# Reshaping a minibinder against a plum lipid-transfer protein

The target is non-specific lipid-transfer protein 1 from plum, Prunus domestica. The site is a mostly helical surface where serines and asparagines lie beside a patch of leucine, isoleucine and proline. The binder is a four-helix miniprotein of 69 residues.

Target sequence: ITCGQVSSNLAPCINYVKGGGAVPPACCNGIRNVNNLARTTADRRAACNCLKQLSGSIPGVNPNNAAALPGKCGVNVPYKISASTNCATVK

Starting binder: MEEKIKAMESSFENLAYFEPKFAKMGFNALREIRESGAKEITKEVVDEALEKYGEDKEDVQQMFYNHLQ

Backbone model:
């Protein structure tokens, strides 16, 4: 899994993460696809690091909106989507 | 069709911040689709617009597919 794959799948989420509102279906589809691609512990840690980098780079990210995405999309993401997540602990 | 294109354009604008090469491919493909006279944006129309990019198209193709699902 690459950060290009992560960013391409999750770009539809960015407006929601910045301004709130409805989560676009494309955003949830992208989260689901990233979760499905991350099949090993190494994949999940790599995806976590890419998300951490992306969230730290986006101007105006609302951390609460980012953390709420898995629940809103009904996708089981095994870590918190946050710039503060310690990706080394992700199993 | 125009609502889907606007949503796709918004996603590629955001993607340009991180992956400008992929965003450029997405915008180029949308322009070609508009110029082709297609009345509906489908996976087949998207695949044709991206065919010339070869292996580089995969992440852009997935972005389109996520919007079309």
């Amino acid at each position: 899994i690459t950060c290009g794959q992560v960013s391409s799948n999750l770009a539809p989420c960015i407006n929601y993460v910045k301004g709130g509102g409805a989560v676009p279906p494309a955003c949830c589809n992208g989260i689901r696809n990233v979760n499905n691609l991350a099949r090993t512990t190494a994949d999940r840690r790599a995806a976590c690091n890419c998300l951490k980098q992306l969230s730290g780079s986006i101007p105006g990210v609302n951390p609460n909106n980012a953390a709420a995405l898995p629940g809103k999309c009904g996708v089981n993401v095994p870590y918190k989507i946050s710039a503060s997540t310690n990706c080394a602990t992700v199993k | 069709m125009e609502e889907k294109i606007k949503a796709m354009e918004s996603s590629f604008e955001n993607l340009a911040y991180f992956e400008p090469k992929f965003a450029k491919m997405g915008f180029n493909a949308l322009r070609e689709i508009r110029e082709s006279g297609a009345k509906e944006i489908t996976k087949e129309v998207v695949d044709e617009a991206l065919e010339k990019y070869g292996e580089d198209k995969e992440d852009v193709q997935q972005m389109f597919y996520n919007h079309l699902q």

Every structure and every verdict on binding here is predicted, and none is measured.

At the start, binder helix 1 lies across target A11, P12 and N15 and reaches the nonpolar patch around I14, L54 and I58. Helix 4 covers target S8, N9, A26 and N29. Each variant is built from, and compared with, the best design so far, called the parent sequence.

## N66→T

Binder N66, in helix 4, hydrogen-bonds to target N9 and rests against N29, with which it also makes a backbone hydrogen bond. The variant ranks far worse and is dropped. No reliable pose emerges, so we can only infer that the short, branched threonine replaces the amide poorly in these surroundings.

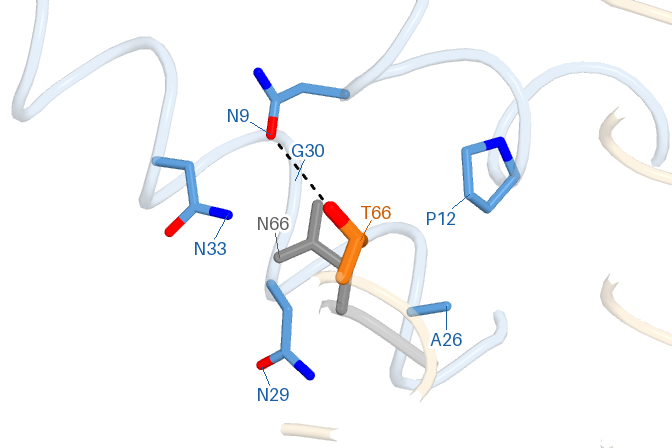
N66→T near target N9, A26 and N29, with the old side chain gray, the new one orange and target residues blue. Only one of the repeated predictions is pictured each time, with dashes for its possible hydrogen bonds; a bond that most other predictions lack is treated as absent in the text.

## F22→Q

Binder F22, in helix 2, only grazes target G4 and S8. Glutamine ranks better, and this becomes the parent sequence. Q22 has no stable target contact, but binder D59 now leans on target S8 while binder L15 leaves it. Removing a large hydrophobic ring that buries little against the target may let its neighbours settle.

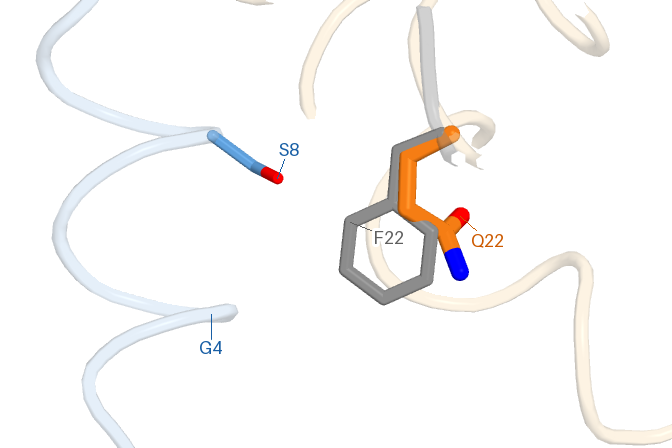
F22→Q beside target G4 and S8.

## S10→D

In helix 1, binder S10 hydrogen-bonds to target N15. With aspartate the design ranks about the same, and the parent sequence stays. D10 merely brushes N15, which suggests that this hydrogen bond contributes little.

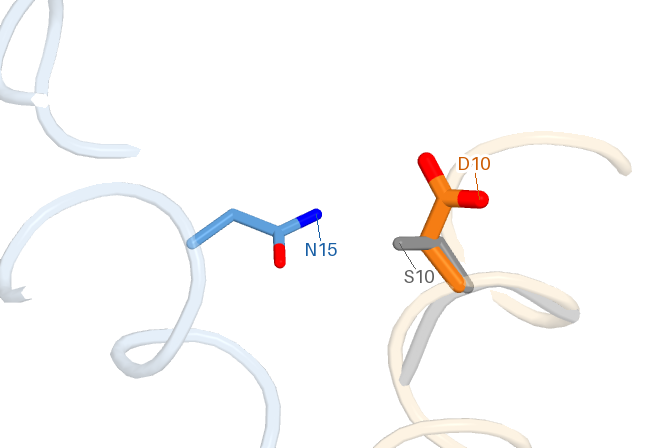
S10→D beside target N15.

## N66→I

Isoleucine replaces the binder asparagine that bonds to target N9 and N29. The result ranks worse and is set aside. I66 keeps the backbone bond and lies against target N9, P12, N29 and G30, but the hydrogen bond to N9 is gone. Binder D59 also leaves target Q5, and binder Q62 leaves target N33. The added nonpolar contact apparently fails to repay these losses.

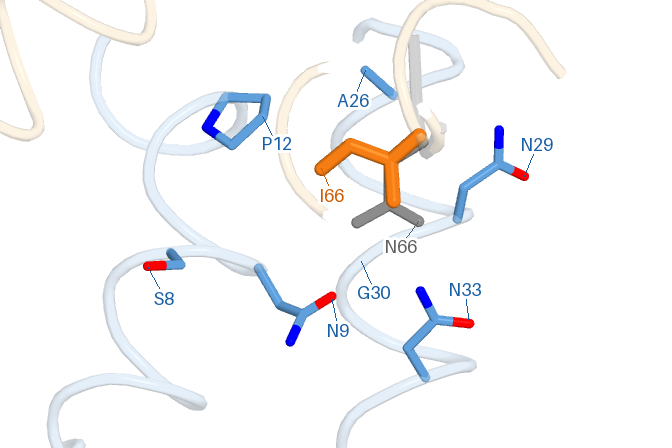
N66→I among target N9, P12, N29 and G30.

## S10→D/V46→I/N66→T

Binder S10 bonds to target N15, and binder N66 to target N9 and N29, while V46 in helix 3 is off the interface. The combination ranks far worse than the parent sequence. D10 hardly reaches N15. T66 keeps the backbone bond and touches target A26, and binder Q62 takes over the hydrogen bond to N9. Contacts with target Q5 and N33 disappear. Given the single mutations, threonine is the likeliest culprit.

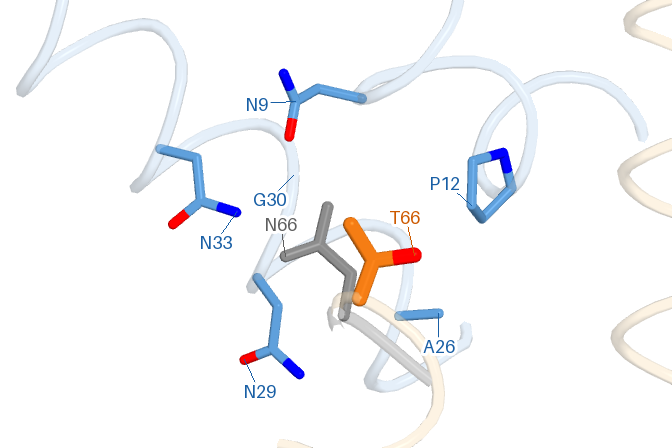
N66→T with target N9, A26, N29 and N33.

## V46→I/N66→T

Here S10 stays, and only the noncontacting V46 and N66, the partner of target N9 and N29, change. This variant also ranks far worse, so the drop does not require D10. T66 touches N9 and holds its backbone bond, Q62 bonds to N9, and binder Y17 meets target P59. However, binder D59 loses target Q5 and S8, and Q62 loses target N33, suggesting that helix 4 sits less well.

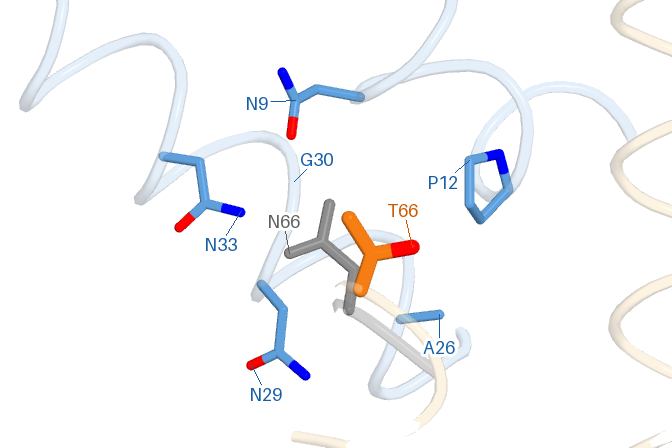
N66→T facing target N9, P12 and N29.

## E51→S/M63→V/N66→T

Binder E51, in helix 3, makes no lasting target contact. In helix 4, M63 rests on target P12, and N66 bonds to target N9 and N29. Together the mutations rank better, and all three enter the parent sequence.

S51 remains off the interface, V63 lies on target S8, and T66 touches target N9 and A26 while keeping the backbone bond. Helix 1 adjusts too: Y17 bonds to target K18 and meets P59, and F18 reaches target S7. Some contacts with target Q5, A11 and N33 are given up. Threonine's effect therefore depends on context. A smaller residue at 63, one turn away, may let the helix accommodate it, although a contribution from S51 cannot be excluded.

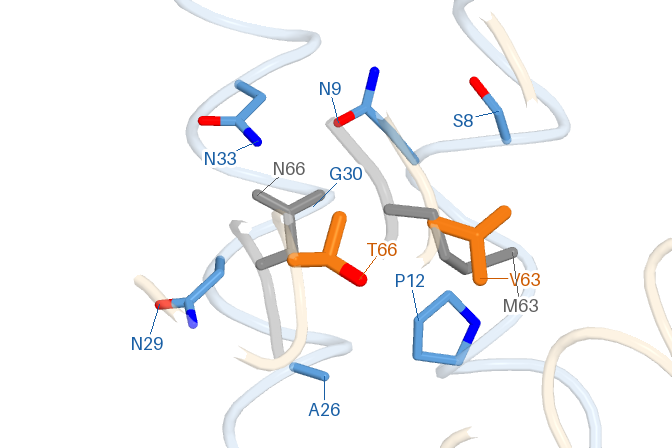
M63→V and N66→T against target S8, N9, P12, A26 and N29.

## L15→E/Y17→D

Binder L15 touches target S7, while binder Y17 bonds to target K18 and covers P59. The acidic pair ranks far worse and is discarded. There is no dependable pose to inspect. Plausibly, partly burying a carboxylate at 15 is costly and aspartate lacks tyrosine's reach, but the effects cannot be separated.

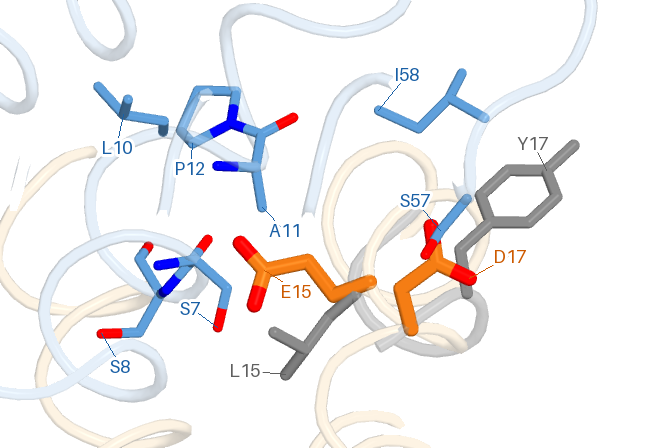
L15→E and Y17→D laid onto the parent sequence's pose, near target S7, A11, S57 and I58.

## F18→L/Q69→M

Binder F18 nestles among target S7, I14, L54, S57 and I58. The binder's last residue, Q69, touches target N29 and bonds to N33. This pair ranks worse, leaving the parent sequence unchanged. L18 no longer reaches I14 or S57, and M69 touches both asparagines without a hydrogen bond, although binder L15 regains target A11. Either the smaller hydrophobe or the missing amide could be responsible.

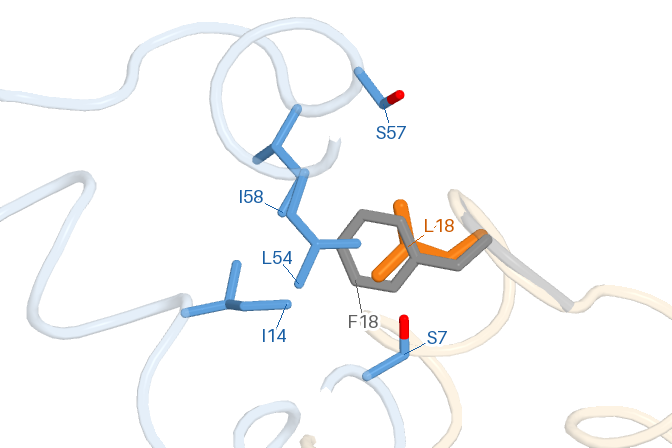
F18→L among target S7, I14, L54, S57 and I58.

## N14→K/Y17→D

Binder N14 lies on target I14 and bonds to N15, a turn from binder Y17 and its target partners K18 and P59. The variant ranks worse and is not kept. K14 retains the asparagine's contacts but brings a positive charge close to target K18, while D17 loses hold of the target. Binder F18 and Q62 also slip off target S7 and S8, respectively. Charge repulsion and the missing ring are both reasonable explanations.

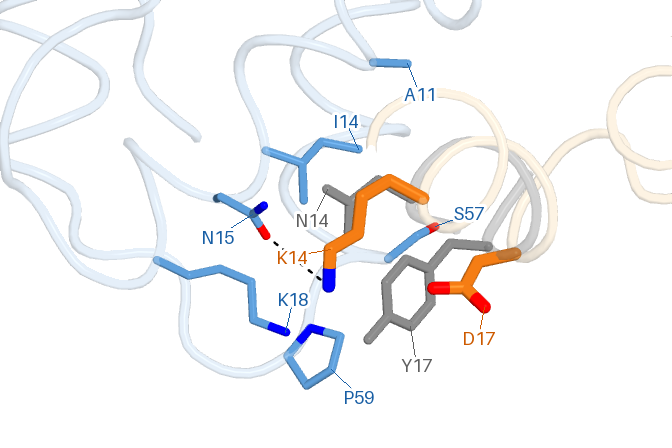
N14→K and Y17→D near target I14, N15, K18 and P59.

## S11→F/E19→D/T66→P

Binder S11 sits against target A11 and P12, and E19, in the loop after helix 1, bonds to target S7. Binder T66 touches target N9 and A26 and has the backbone bond to N29. The triple mutant ranks far worse. It cannot be placed with confidence. Proline may disrupt helix 4, phenylalanine may crowd a close approach, and aspartate may fall short of S7.

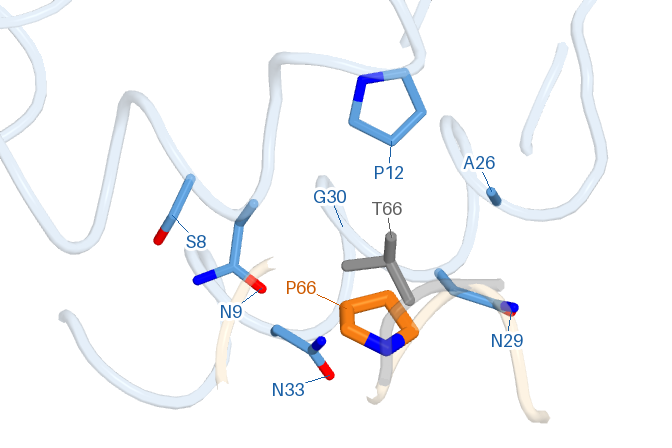
T66→P laid onto the parent sequence's pose, near target N9, A26 and N29.

## Q62→D/Q69→R

Binder Q62 lies along target S8 and N9, bonding to the latter, and binder Q69 engages target N29 and N33. With charges replacing these amides, the design ranks far worse. D62 bonds to S8 instead of N9, and R69 only skims N29. Further away, binder L15 moves from target S7 to S8, F18 loses target S57, and E19 loses its bond to S7. The neutral glutamines seem to suit this asparagine-rich surface better, perhaps helping to seat the whole binder.

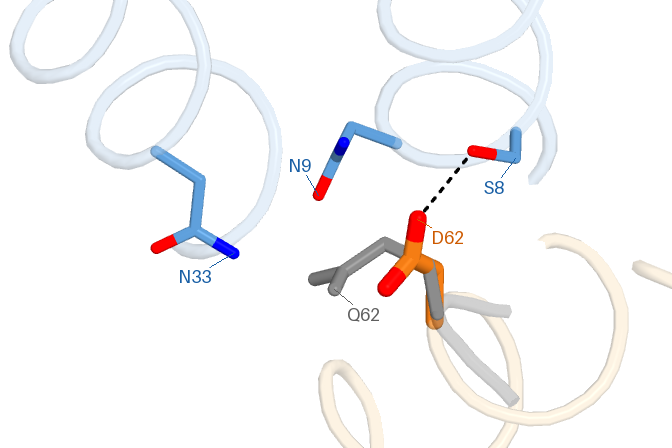
Q62→D beside target S8, N9 and N33.

## N14→W/E19→T/Q69→L

Binder N14, E19 and Q69 hydrogen-bond to target N15, S7 and N33, respectively. Replacing them gives a variant that ranks far worse, with no trustworthy pose. Disturbing polar contacts across the site while adding a bulky indole is probably too much, though no single mutation can be blamed.

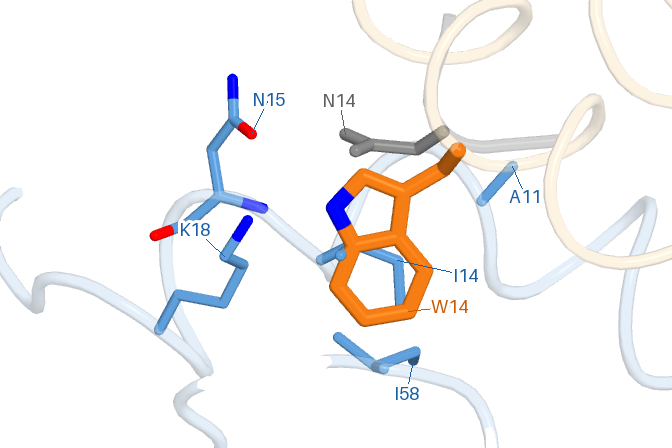
N14→W laid onto the parent sequence's pose, near target I14, N15 and K18.

## K4→L/F27→L

Neither binder K4, in helix 1, nor F27, in helix 2, has a persistent target contact. The double leucine variant ranks better and becomes the parent sequence. Both leucines stay off the interface. Binder L15 gains target A11 and binder H67 gains target P12, while T66 leaves target A26. These shifts do not clearly explain the gain, which may come from packing within the binder.

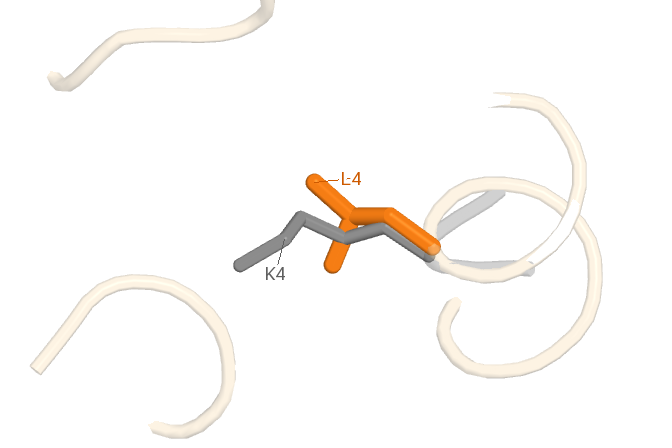
K4→L, with no target residue close enough to be drawn.

## N14→E/Q62→F/H67→N

Binder N14 engages target I14 and N15, Q62 engages target S8 and N9, and H67 rests on target P12 and A26. This set ranks far worse and is dropped. Without a credible pose, the cause is uncertain. Phenylalanine cannot reproduce the bond to N9, asparagine offers P12 less surface than a ring does, and glutamate changes both length and charge at 14.

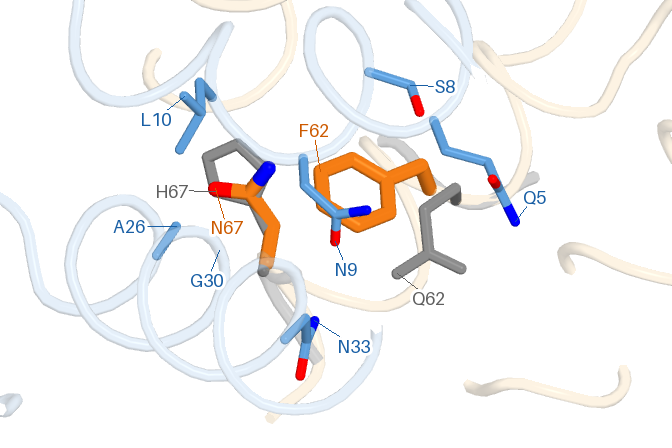
Q62→F and H67→N laid onto the parent sequence's pose, near target S8, N9, A26 and N33.

## F18→L

On its own, leucine now replaces the binder ring that spans target S7, I14, L54, S57 and I58. It ranks about level with the parent sequence, which keeps F18. L18 holds S7, L54 and I58, while binder E19 loses its bond to S7. A smaller hydrophobe thus seems adequate. This points toward Q69→M as the liability in the earlier pair, although the parent sequence has changed since then.

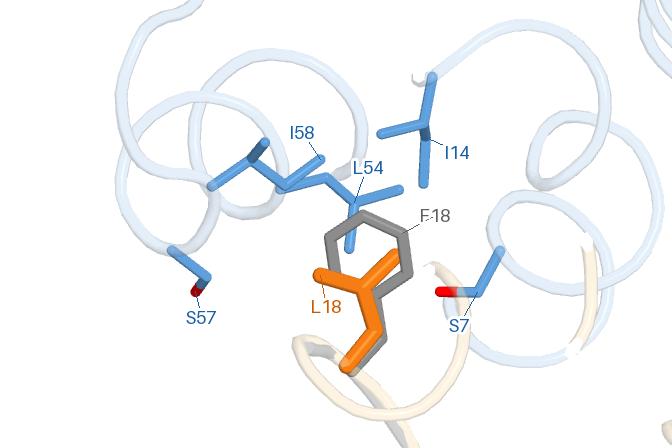
F18→L with target S7, I14, L54, S57 and I58.

## The resulting design

The best design carries K4→L/F22→Q/F27→L/E51→S/M63→V/N66→T. It ranks far better than the start, and its interface is predicted with confidence. Of the mutated residues, only V63 and T66 steadily touch the target.

Final sequence: MEELIKAMESSFENLAYFEPKQAKMGLNALREIRESGAKEITKEVVDEALSKYGEDKEDVQQVFYTHLQ

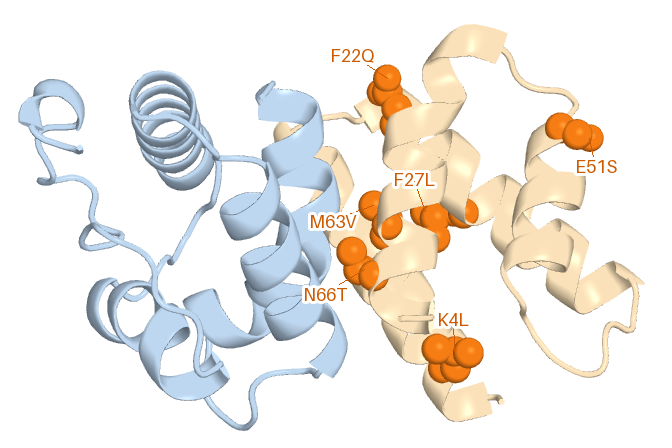
The final complex, with the target pale blue, the binder pale orange and side chains that differ from the start as orange spheres.

## What this target wants from a binder

On helix 1, the predictions favor a hydrophobe at 18, phenylalanine or leucine, against target L54 and I58. The best design surrounds it with a small S11 against target A11 and P12, N14 bonding to target N15, L15 over target S7 and A11, and Y17 reaching target K18 and P59. These neighbours are only mutated in combinations, so their individual importance is inferred. The hydrogen bonds from binder S10 and E19 each look dispensable.

Along helix 4 and the tail, the predictions favor glutamines at 62 and 69 for target N9 and N33, with H67 on target P12 and A26. Position 66 makes the backbone bond to target N29, and its side chain depends on context: asparagine outranks isoleucine and threonine alongside E51 and M63, while threonine is favored only in the company of S51 and V63. Off the interface, the preferred choices are glutamine at 22 and the leucine pair at 4 and 27.

The combinations to avoid, as modelled, put new charges at binder 14, 15, 17, 62 or 69, large aromatics at 11, 14 or 62, a nonpolar residue at 69, or proline in helix 4.